# Heavy- and light-chain substitutions in an antibody Fv against deoxyribosyltransferase

Target, deoxyribosyltransferase: MPTKHAIISQPMKGVDPDKVKLQREKAETAVRAAGYEPIDTVYEEDFKYDVNNDVVNPALWHMGLALMRLSKAHMIYMCDGWDTTRGCTLEHQAALAFGVDIMYETN

Starting antibody Fv, each chain numbered sequentially from its own first residue: VH: EVQLVESGGGVVQPGGSLRLSCAVSGFTDSNYRSHWVRQAPGKGLDWVSLIWYDESDKYYADSVKGRFTISRDSSKNSLYLQMNSLRTEDTALYYCAKTRFLYSRGKSIVRQIWGQGTMVTVSS VL: DIQMTQSPSSLSASVGDRVTITCRASQSISFNLNWYQQKPGKAPKLLIYVLNLLASGVPSRFSGSGSGTDFTLTISSLQPEDFATYYCQQAEGGTFTFGPGTKVDIK

Co-folded model of the target and the binder:
Amino acid sequence: MPTKHAIISQPMKGVDPDKVKLQREKAETAVRAAGYEPIDTVYEEDFKYDVNNDVVNPALWHMGLALMRLSKAHMIYMCDGWDTTRGCTLEHQAALAFGVDIMYETN
Amino acid sequence: EVQLVESGGGVVQPGGSLRLSCAVSGFTDSNYRSHWVRQAPGKGLDWVSLIWYDESDKYYADSVKGRFTISRDSSKNSLYLQMNSLRTEDTALYYCAKTRFLYSRGKSIVRQIWGQGTMVTVSS
Amino acid sequence: DIQMTQSPSSLSASVGDRVTITCRASQSISFNLNWYQQKPGKAPKLLIYVLNLLASGVPSRFSGSGSGTDFTLTISSLQPEDFATYYCQQAEGGTFTFGPGTKVDIK
């Protein structure tokens, strides 16, 4: 059977980095237990002024990367607190609109 | 049937303390994010505090920071609000509320449960 | 904390009327906005979460919309059971803030 992949949607802005890491590890465990392999997302592509000099909105550019990664996933895992951040809520809306399966941490 | 039952309300003088409890009846309290919300008589809703289902983070309204502490005991299916240094403006009916998100048959589902409230009166 | 206002503070309408309630945030928020209904002597009931998703069991005559600072709850055809007070609630950043409420009376 082909490997199924998942994106972990996790609130990060204004959150203690240690709590982000712990939440990520817990989410990865849950995602693998559900039969999916998480896509490594956080450090693959950073905005860099010297190579992205035509970008006027870096936050939107990062959202674009998030959506491209979502296109490779069979499921998105929504961490608790997703409904309090723009990025997670946009990913959630995209998943609903394009038929990506959703799993909630509170599921 | 899942029910939330608040208790621990009462009459107290300014500067006093109370501990509110919220017990789950008819279901195990797992995978719910929990809130305290209050409503003064004849007034609107006023959010007080929240705790994540795994207790990883806690948030408070500015009006109660430093005085109120939310906590949870998952082994007893109970949510608590420790209220210290009470003020007359804290007089209200205090609700607990719990939220859980589910996904089934391609649909996002929210389940939210409220108790009936416990009255806290702070008066001289 | 973000301040929320609502308009109108109260209204009267007939069964079958289209009712519109507005909510305004003191600063731009994403679309992490909820709507609640509360009947006298009862606990509040969630109607809409994350701008426009209906909570379980909520009739399709309820809808939410808006962006930035301005948000709207619409009841497309008011029913006798819809007289209540309606509250918006912003959820951005993990702190929650209710609006002051709008009372809807049936003529």

The structures and binding outcomes below are all computational estimates drawn from predicted interfaces; none has been measured.

## Heavy R33S/F101Y and light N32L

Should heavy R33S/F101Y and light N32L be made together, recognition of the target is predicted to deteriorate. In the template, heavy R33 (CDR-H1) forms salt bridges with target D80 and D83; S33 keeps no steady contact. In CDR-H3, Y101 still packs against W82, D83 and Y104 and adds a hydrogen bond to D83. In CDR-L1, N32 hydrogen-bonds to T89 and the backbone of D83, whereas L32 only packs, against T84, T85 and T89. Loss of the positive charge facing two acids is a likely contributor, but the three substitutions are not separated. The starting design remains the template.

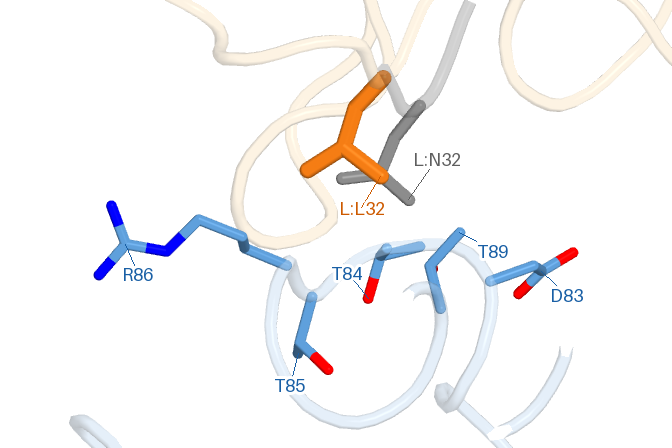
Light N32L with target D83, T84, T85, R86 and T89; the old side chain is gray, the new one orange and the target blue. Dashes in these pictures mark polar contacts in a single prediction; a bond that most other predictions lack is treated as absent in the text.

## Light N52Y

Light N52Y is evaluated for its effect on binding to the target, and the predicted call is favorable. Position 52 lies in CDR-L2, where N52 makes only marginal contact with target Q93. Y52 packs against Q93 and hydrogen-bonds to it. The larger side chain, both aromatic and polar, probably suits this glutamine better. Small shifts occur in the heavy chain too: R100 now packs on N107, while F101 loses its packing on D83. The substitution is carried forward, and the template now has light Y52.

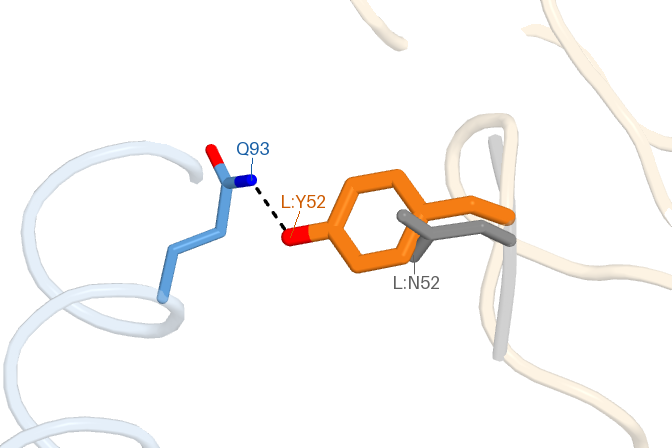
Light N52Y with target Q93.

## Heavy R33N

Once heavy R33N is introduced, the binder becomes a much weaker one by prediction. In the template, R33 of CDR-H1 pairs with the acidic side chains of target D80 and D83. The model gives no reliable placement for N33, so its contacts cannot be compared directly. Asparagine is polar but shorter and uncharged, and so cannot restore a salt bridge, which plausibly accounts for the large loss. As the only change in this mutant, it ties the predicted effect to position 33. R33 stays in the template.

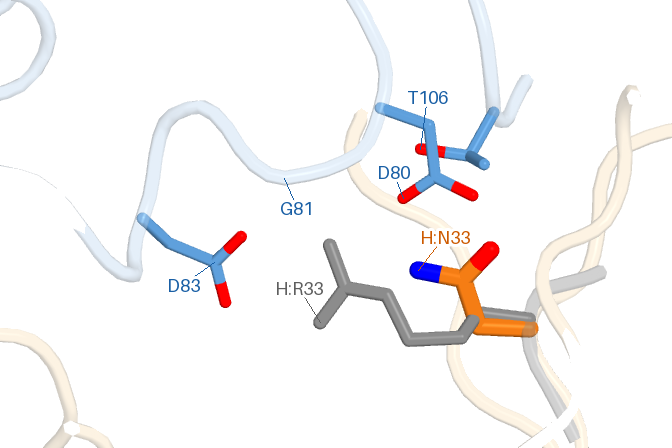
Heavy R33N, laid onto the earlier design's pose, with target D80, G81, D83 and T106.

## Heavy Y103I and light V50K

For heavy Y103I combined with light V50K, the predicted call is sharply reduced binding. Heavy Y103 (CDR-H3) packs against target D101, I102 and Y104, and light V50 (CDR-L2) packs against W82, D83 and T89. Neither replacement is placed reliably. Isoleucine lacks the aromatic ring of Y103, and lysine brings a charge to a spot where a small nonpolar side chain packs; either could be costly, and this mutant cannot say which matters more. The template is unchanged.

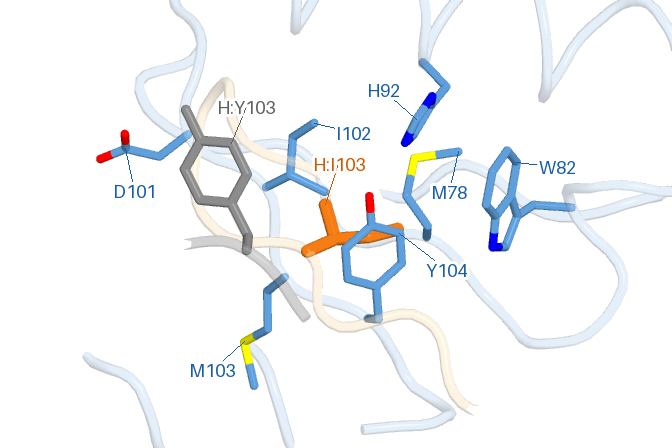
Heavy Y103I, laid onto the earlier design's pose, with target M78, W82, H92, D101, I102, M103 and Y104.

## Heavy Y103M

With heavy Y103M in place, the target is predicted to be engaged worse than by the template. M103 still packs against target I102 and Y104 but no longer against D101. Elsewhere, heavy F101 regains packing on D83, while heavy N31 loses a backbone-to-backbone hydrogen bond with N107. Methionine is nonpolar and fairly long but not aromatic, so the result suggests that bulk alone does not replace tyrosine here. Y103 is retained.

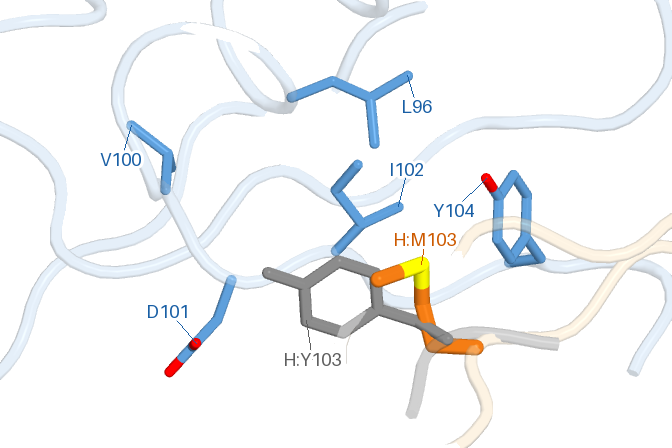
Heavy Y103M with target L96, V100, D101, I102 and Y104.

## Heavy Y53L and light S30F/N32L

One would expect the heavy Y53L and light S30F/N32L mutant, compared with the template, to bind the target more tightly. In CDR-H2, Y53 contributes a backbone hydrogen bond to target D80; L53 keeps it, adds another to N107, and packs on D80 and E105. In CDR-L1, F30 packs on R86, as S30 does, but offers a larger aromatic surface. L32 gives up the hydrogen bonds of N32 to T89 and the D83 backbone, and packs on T85 and T89. Light Y52 also gains a hydrogen bond to the T89 backbone. The added nonpolar surface may outweigh the lost polar contacts, though no single substitution can take the credit. All three enter the template.

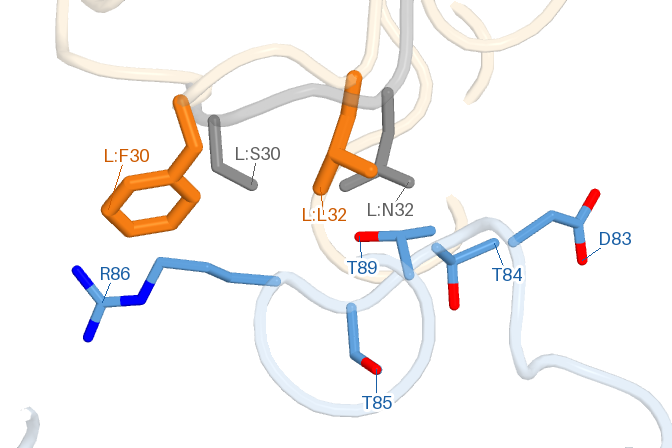
Light N32L and S30F with target D83, T84, T85, R86 and T89.

## Heavy R33Y and light L32R/Y49K

Should heavy R33Y and light L32R/Y49K be made, recognition of the target is predicted to deteriorate severely. The template has heavy R33 in salt bridges with target D80 and D83, light L32 packed on T85 and T89, and light Y49, a framework residue, packed on D83 and hydrogen-bonded to it. None of the replacements is placed reliably. Tyrosine cannot supply the positive charge of R33, a probable part of the loss; the shares of R32 and K49 remain unknown. None of the three is adopted.

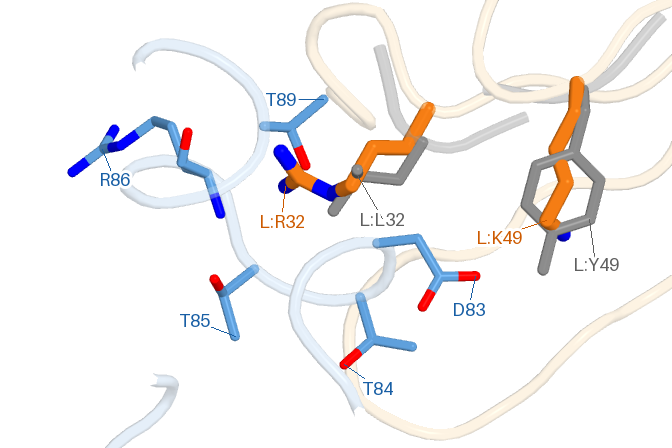
Light L32R and Y49K with target D83, T84, T85, R86 and T89.

## Heavy R33L/D54N/F101M

Heavy R33L/D54N/F101M is evaluated as a set, and the predicted call is unfavorable. L33 touches target D83 only marginally, in place of the salt bridges from R33 to D80 and D83. In CDR-H2, D54 sits close to E105, an unfavorable pairing of like charges; N54 removes that charge but makes only slight contact with D80 and N107. M101 keeps the packing on W82 and Y104 and loses that on D83. The missing charge at position 33 could outweigh any relief at position 54, although the set does not isolate either. The template stands.

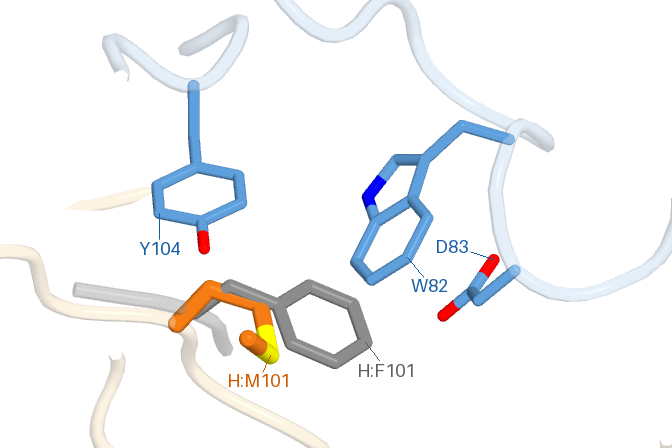
Heavy F101M with target W82, D83 and Y104.

## Heavy L102M

Once heavy L102M is introduced, the binder becomes neither a tighter nor a weaker one, according to the prediction. L102 lies in CDR-H3 but has only a marginal contact with target Y104, and M102 has the same. Exchanging one nonpolar side chain for another of similar size at the edge of the contact would be expected to change little. The template keeps L102.

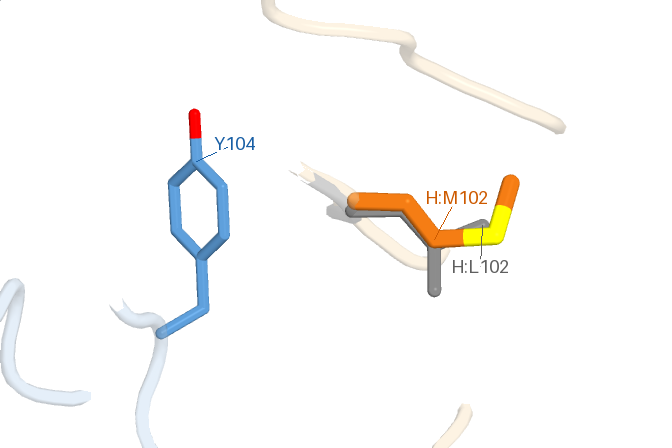
Heavy L102M with target Y104.

## Light F30I

For light F30I, the predicted call is reduced binding. F30 (CDR-L1) packs on target R86, and so does I30; heavy Y103 even gains a hydrogen bond to D101. The list of contacts therefore does not explain the loss. A reasonable inference is that isoleucine, smaller and not aromatic, covers the arginine less well. F30 remains in the template.

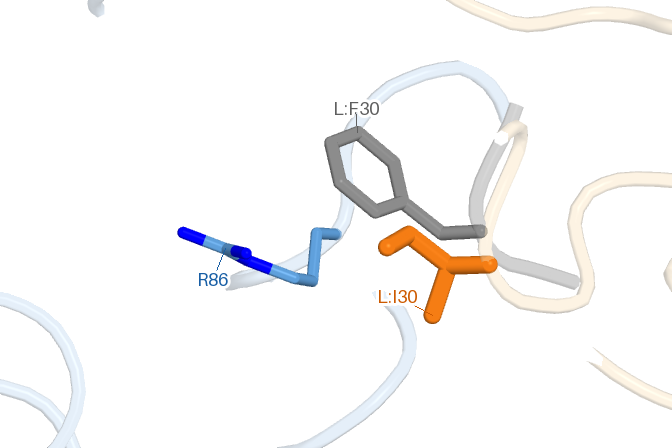
Light F30I with target R86.

## Heavy F101T and light Y52F

With heavy F101T and light Y52F in place, the target is predicted to be engaged far worse than by the template. Heavy F101 packs on target W82, D83 and Y104; T101 reaches only Y104. Light Y52 packs on H92, Q93 and L96 and hydrogen-bonds to H92 and the T89 backbone; F52 packs on Q93 alone. Threonine offers much less surface than phenylalanine, and F52 lacks the hydroxyl needed for the hydrogen bonds of Y52. Both losses may count, in unknown proportion. Neither substitution is kept.

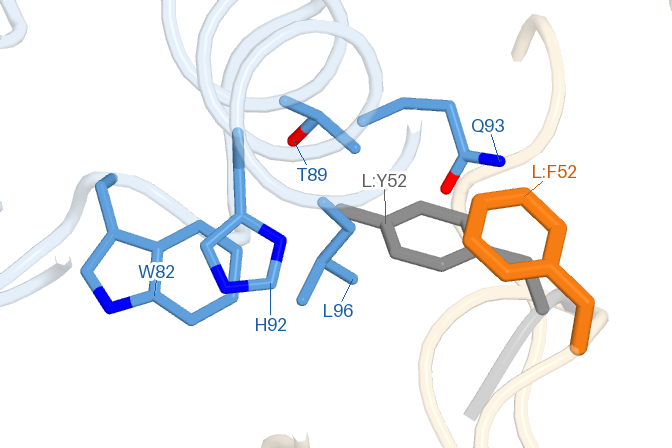
Light Y52F with target W82, T89, H92, Q93 and L96.

## Light G93A

One would expect the light G93A mutant, compared with the template, to bind the target just as tightly. G93, in CDR-L3, meets target T84 through a backbone-to-backbone hydrogen bond, and A93 preserves it. The added methyl group is small and apparently tolerated. The template retains G93.

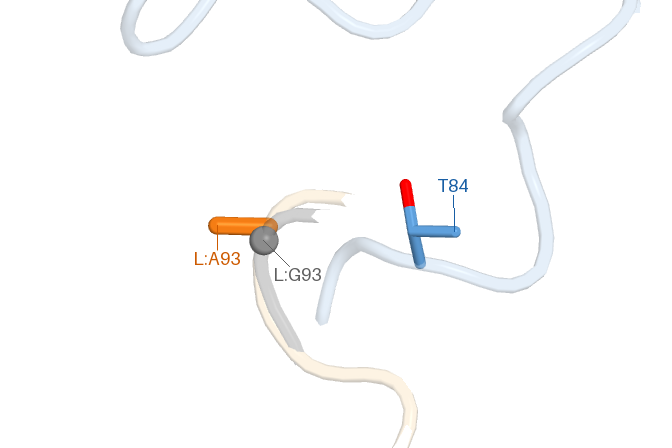
Light G93A with target T84.

## Heavy D57Y and light G94L

Should heavy D57Y and light G94L be made, recognition of the target is predicted to continue unaltered. In CDR-H2, D57 forms a salt bridge with target K19. Y57 replaces it with packing on V15 and K19 and a hydrogen bond to the K19 backbone. In CDR-L3, G94 barely meets T84, while L94 packs on G14. The new contacts may compensate for the lost charge pair, but the effects of the two substitutions could also cancel. The template is unchanged.

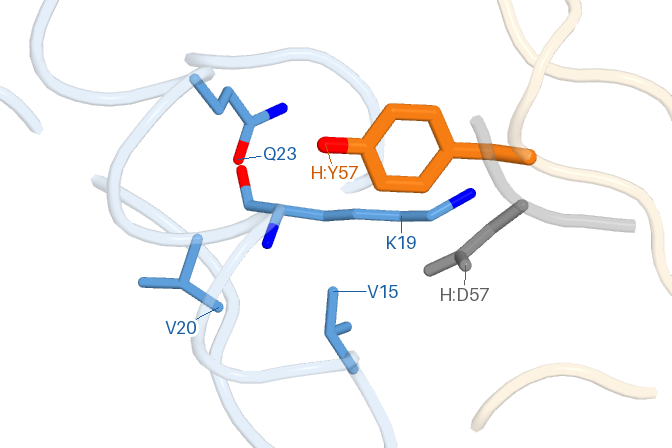
Heavy D57Y with target V15, K19, V20 and Q23.

## Heavy D54S and light Y52S

Heavy D54S with light Y52S is evaluated next, and the predicted call is neutral. S54 has no steady contact but removes the negative charge near target E105. S52 loses every steady contact of Y52, including its hydrogen bonds to H92 and the T89 backbone. Light Y49 also loses its contacts with D83, while light L32 gains packing on T84 and V50 on W82. Relief of like-charge repulsion may offset the loss at position 52; the contacts alone do not settle it. Neither substitution is carried forward.

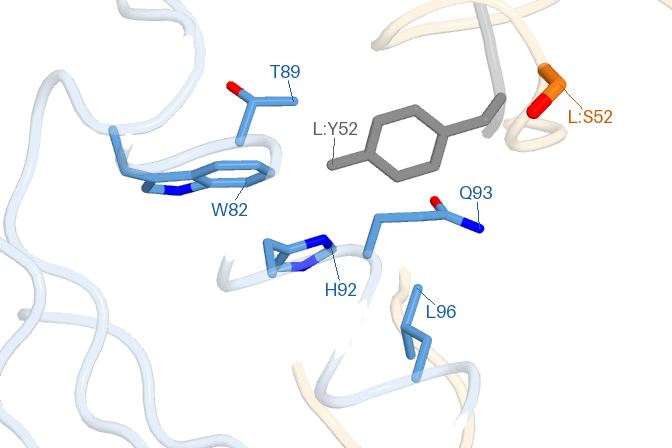
Light Y52S with target W82, T89, H92, Q93 and L96.

## Heavy D54S/E55I

Once heavy D54S/E55I is introduced, the binder becomes a tighter one by prediction. Both positions lie in CDR-H2. D54 places a negative charge near target E105; S54 instead hydrogen-bonds to E105 and, through its backbone, to K26 and N107. E55 has no steady contact, whereas I55 packs on K19, L22 and Q23. Removing a like charge and adding nonpolar surface beside L22 would both be expected to help, but their shares are not isolated. Both substitutions join the template.

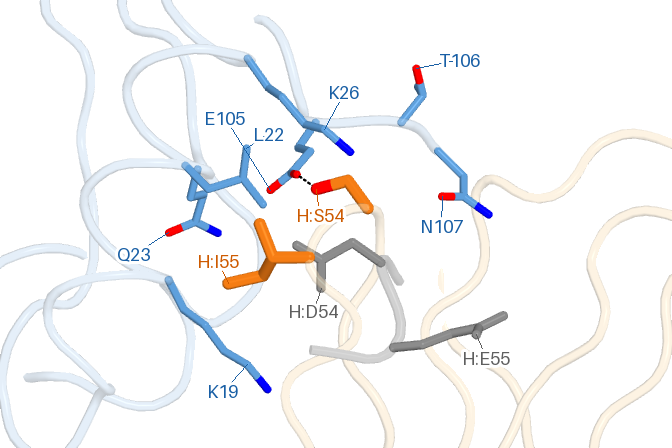
Heavy D54S and E55I with target K19, L22, Q23, K26, E105, T106 and N107.

## Heavy S30N/L53Y/F101Y

For heavy S30N/L53Y/F101Y, the predicted call is reduced binding. N30 (CDR-H1) gains a backbone-to-backbone hydrogen bond with target N107. Y53 packs on D80 and E105 and hydrogen-bonds to the E105 backbone, and Y101 adds a hydrogen bond to D83. Against these gains, heavy R33 no longer packs on D80, heavy S108 loses its hydrogen bond to H92, and light Y49 loses its hydrogen bond to D83. The contacts do not clearly explain the net loss, nor does the mutant assign it to one position. The template is kept.

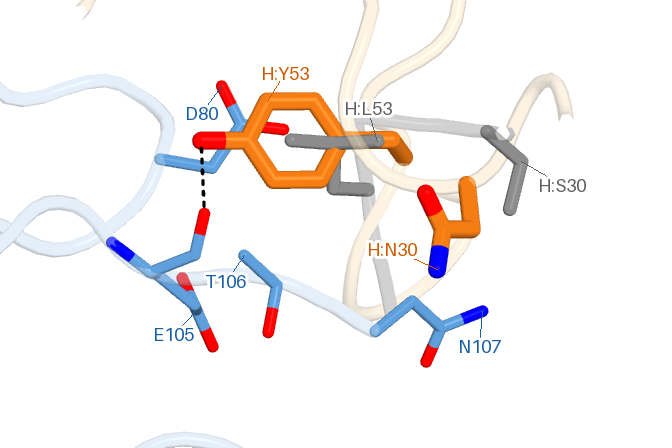
Heavy L53Y and S30N with target D80, E105, T106 and N107.

## Overall best design

The best design is the template carrying heavy Y53L/D54S/E55I and light S30F/N32L/N52Y. It is predicted to bind far better than the starting design: VH: EVQLVESGGGVVQPGGSLRLSCAVSGFTDSNYRSHWVRQAPGKGLDWVSLIWLSISDKYYADSVKGRFTISRDSSKNSLYLQMNSLRTEDTALYYCAKTRFLYSRGKSIVRQIWGQGTMVTVSS VL: DIQMTQSPSSLSASVGDRVTITCRASQSIFFLLNWYQQKPGKAPKLLIYVLYLLASGVPSRFSGSGSGTDFTLTISSLQPEDFATYYCQQAEGGTFTFGPGTKVDIK

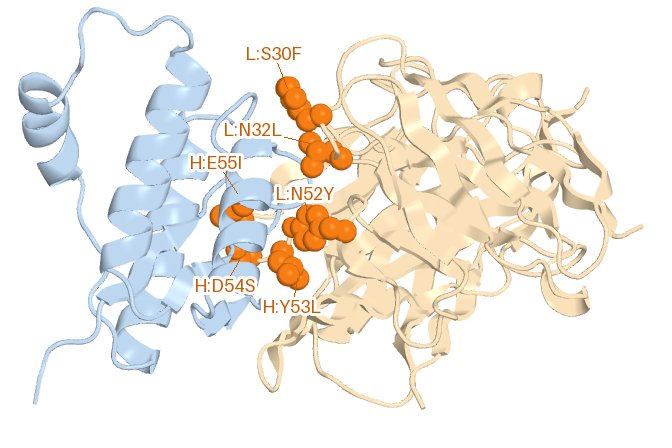
The whole final complex, with the target pale blue, the binder pale orange, and side chains that differ from the start as orange spheres.

## What this target wants from a binder

The predictions favor a positive charge at heavy 33, facing target D80 and D83. Asparagine alone is predicted to be very costly there, and serine, leucine and tyrosine appear only in weaker combinations. They also favor an aromatic side chain at heavy 103, against D101, I102 and Y104: methionine alone is predicted to weaken binding. Phenylalanine at heavy 101 looks preferable beside W82 and Y104, but its replacements were never tested alone.

In CDR-H2, the predictions favor relieving the negative charge near E105 and placing a nonpolar side chain at heavy 55, over K19, L22 and Q23. Serine at heavy 54 is neutral in one pair and favorable in another, so its own effect stays open. Leucine at heavy 53 is supported only by combinations.

On the light chain, a large aromatic residue at position 30 suits R86, with phenylalanine predicted to be better than isoleucine. Tyrosine at position 52 improves on asparagine near Q93, yet its loss is tolerated when heavy D54S accompanies it. Leucine at position 32 is acceptable in a favorable context, though its separate contribution is unknown.

Heavy 102 and light 93 tolerate the conservative changes tried, and heavy 57 may accept tyrosine in place of its salt bridge to K19. The clearest thing to avoid is losing the positive charge at heavy 33. Basic residues at light 32, 49 and 50 also warrant caution, since they occur only in combinations predicted to be far weaker, where other changes may share the blame.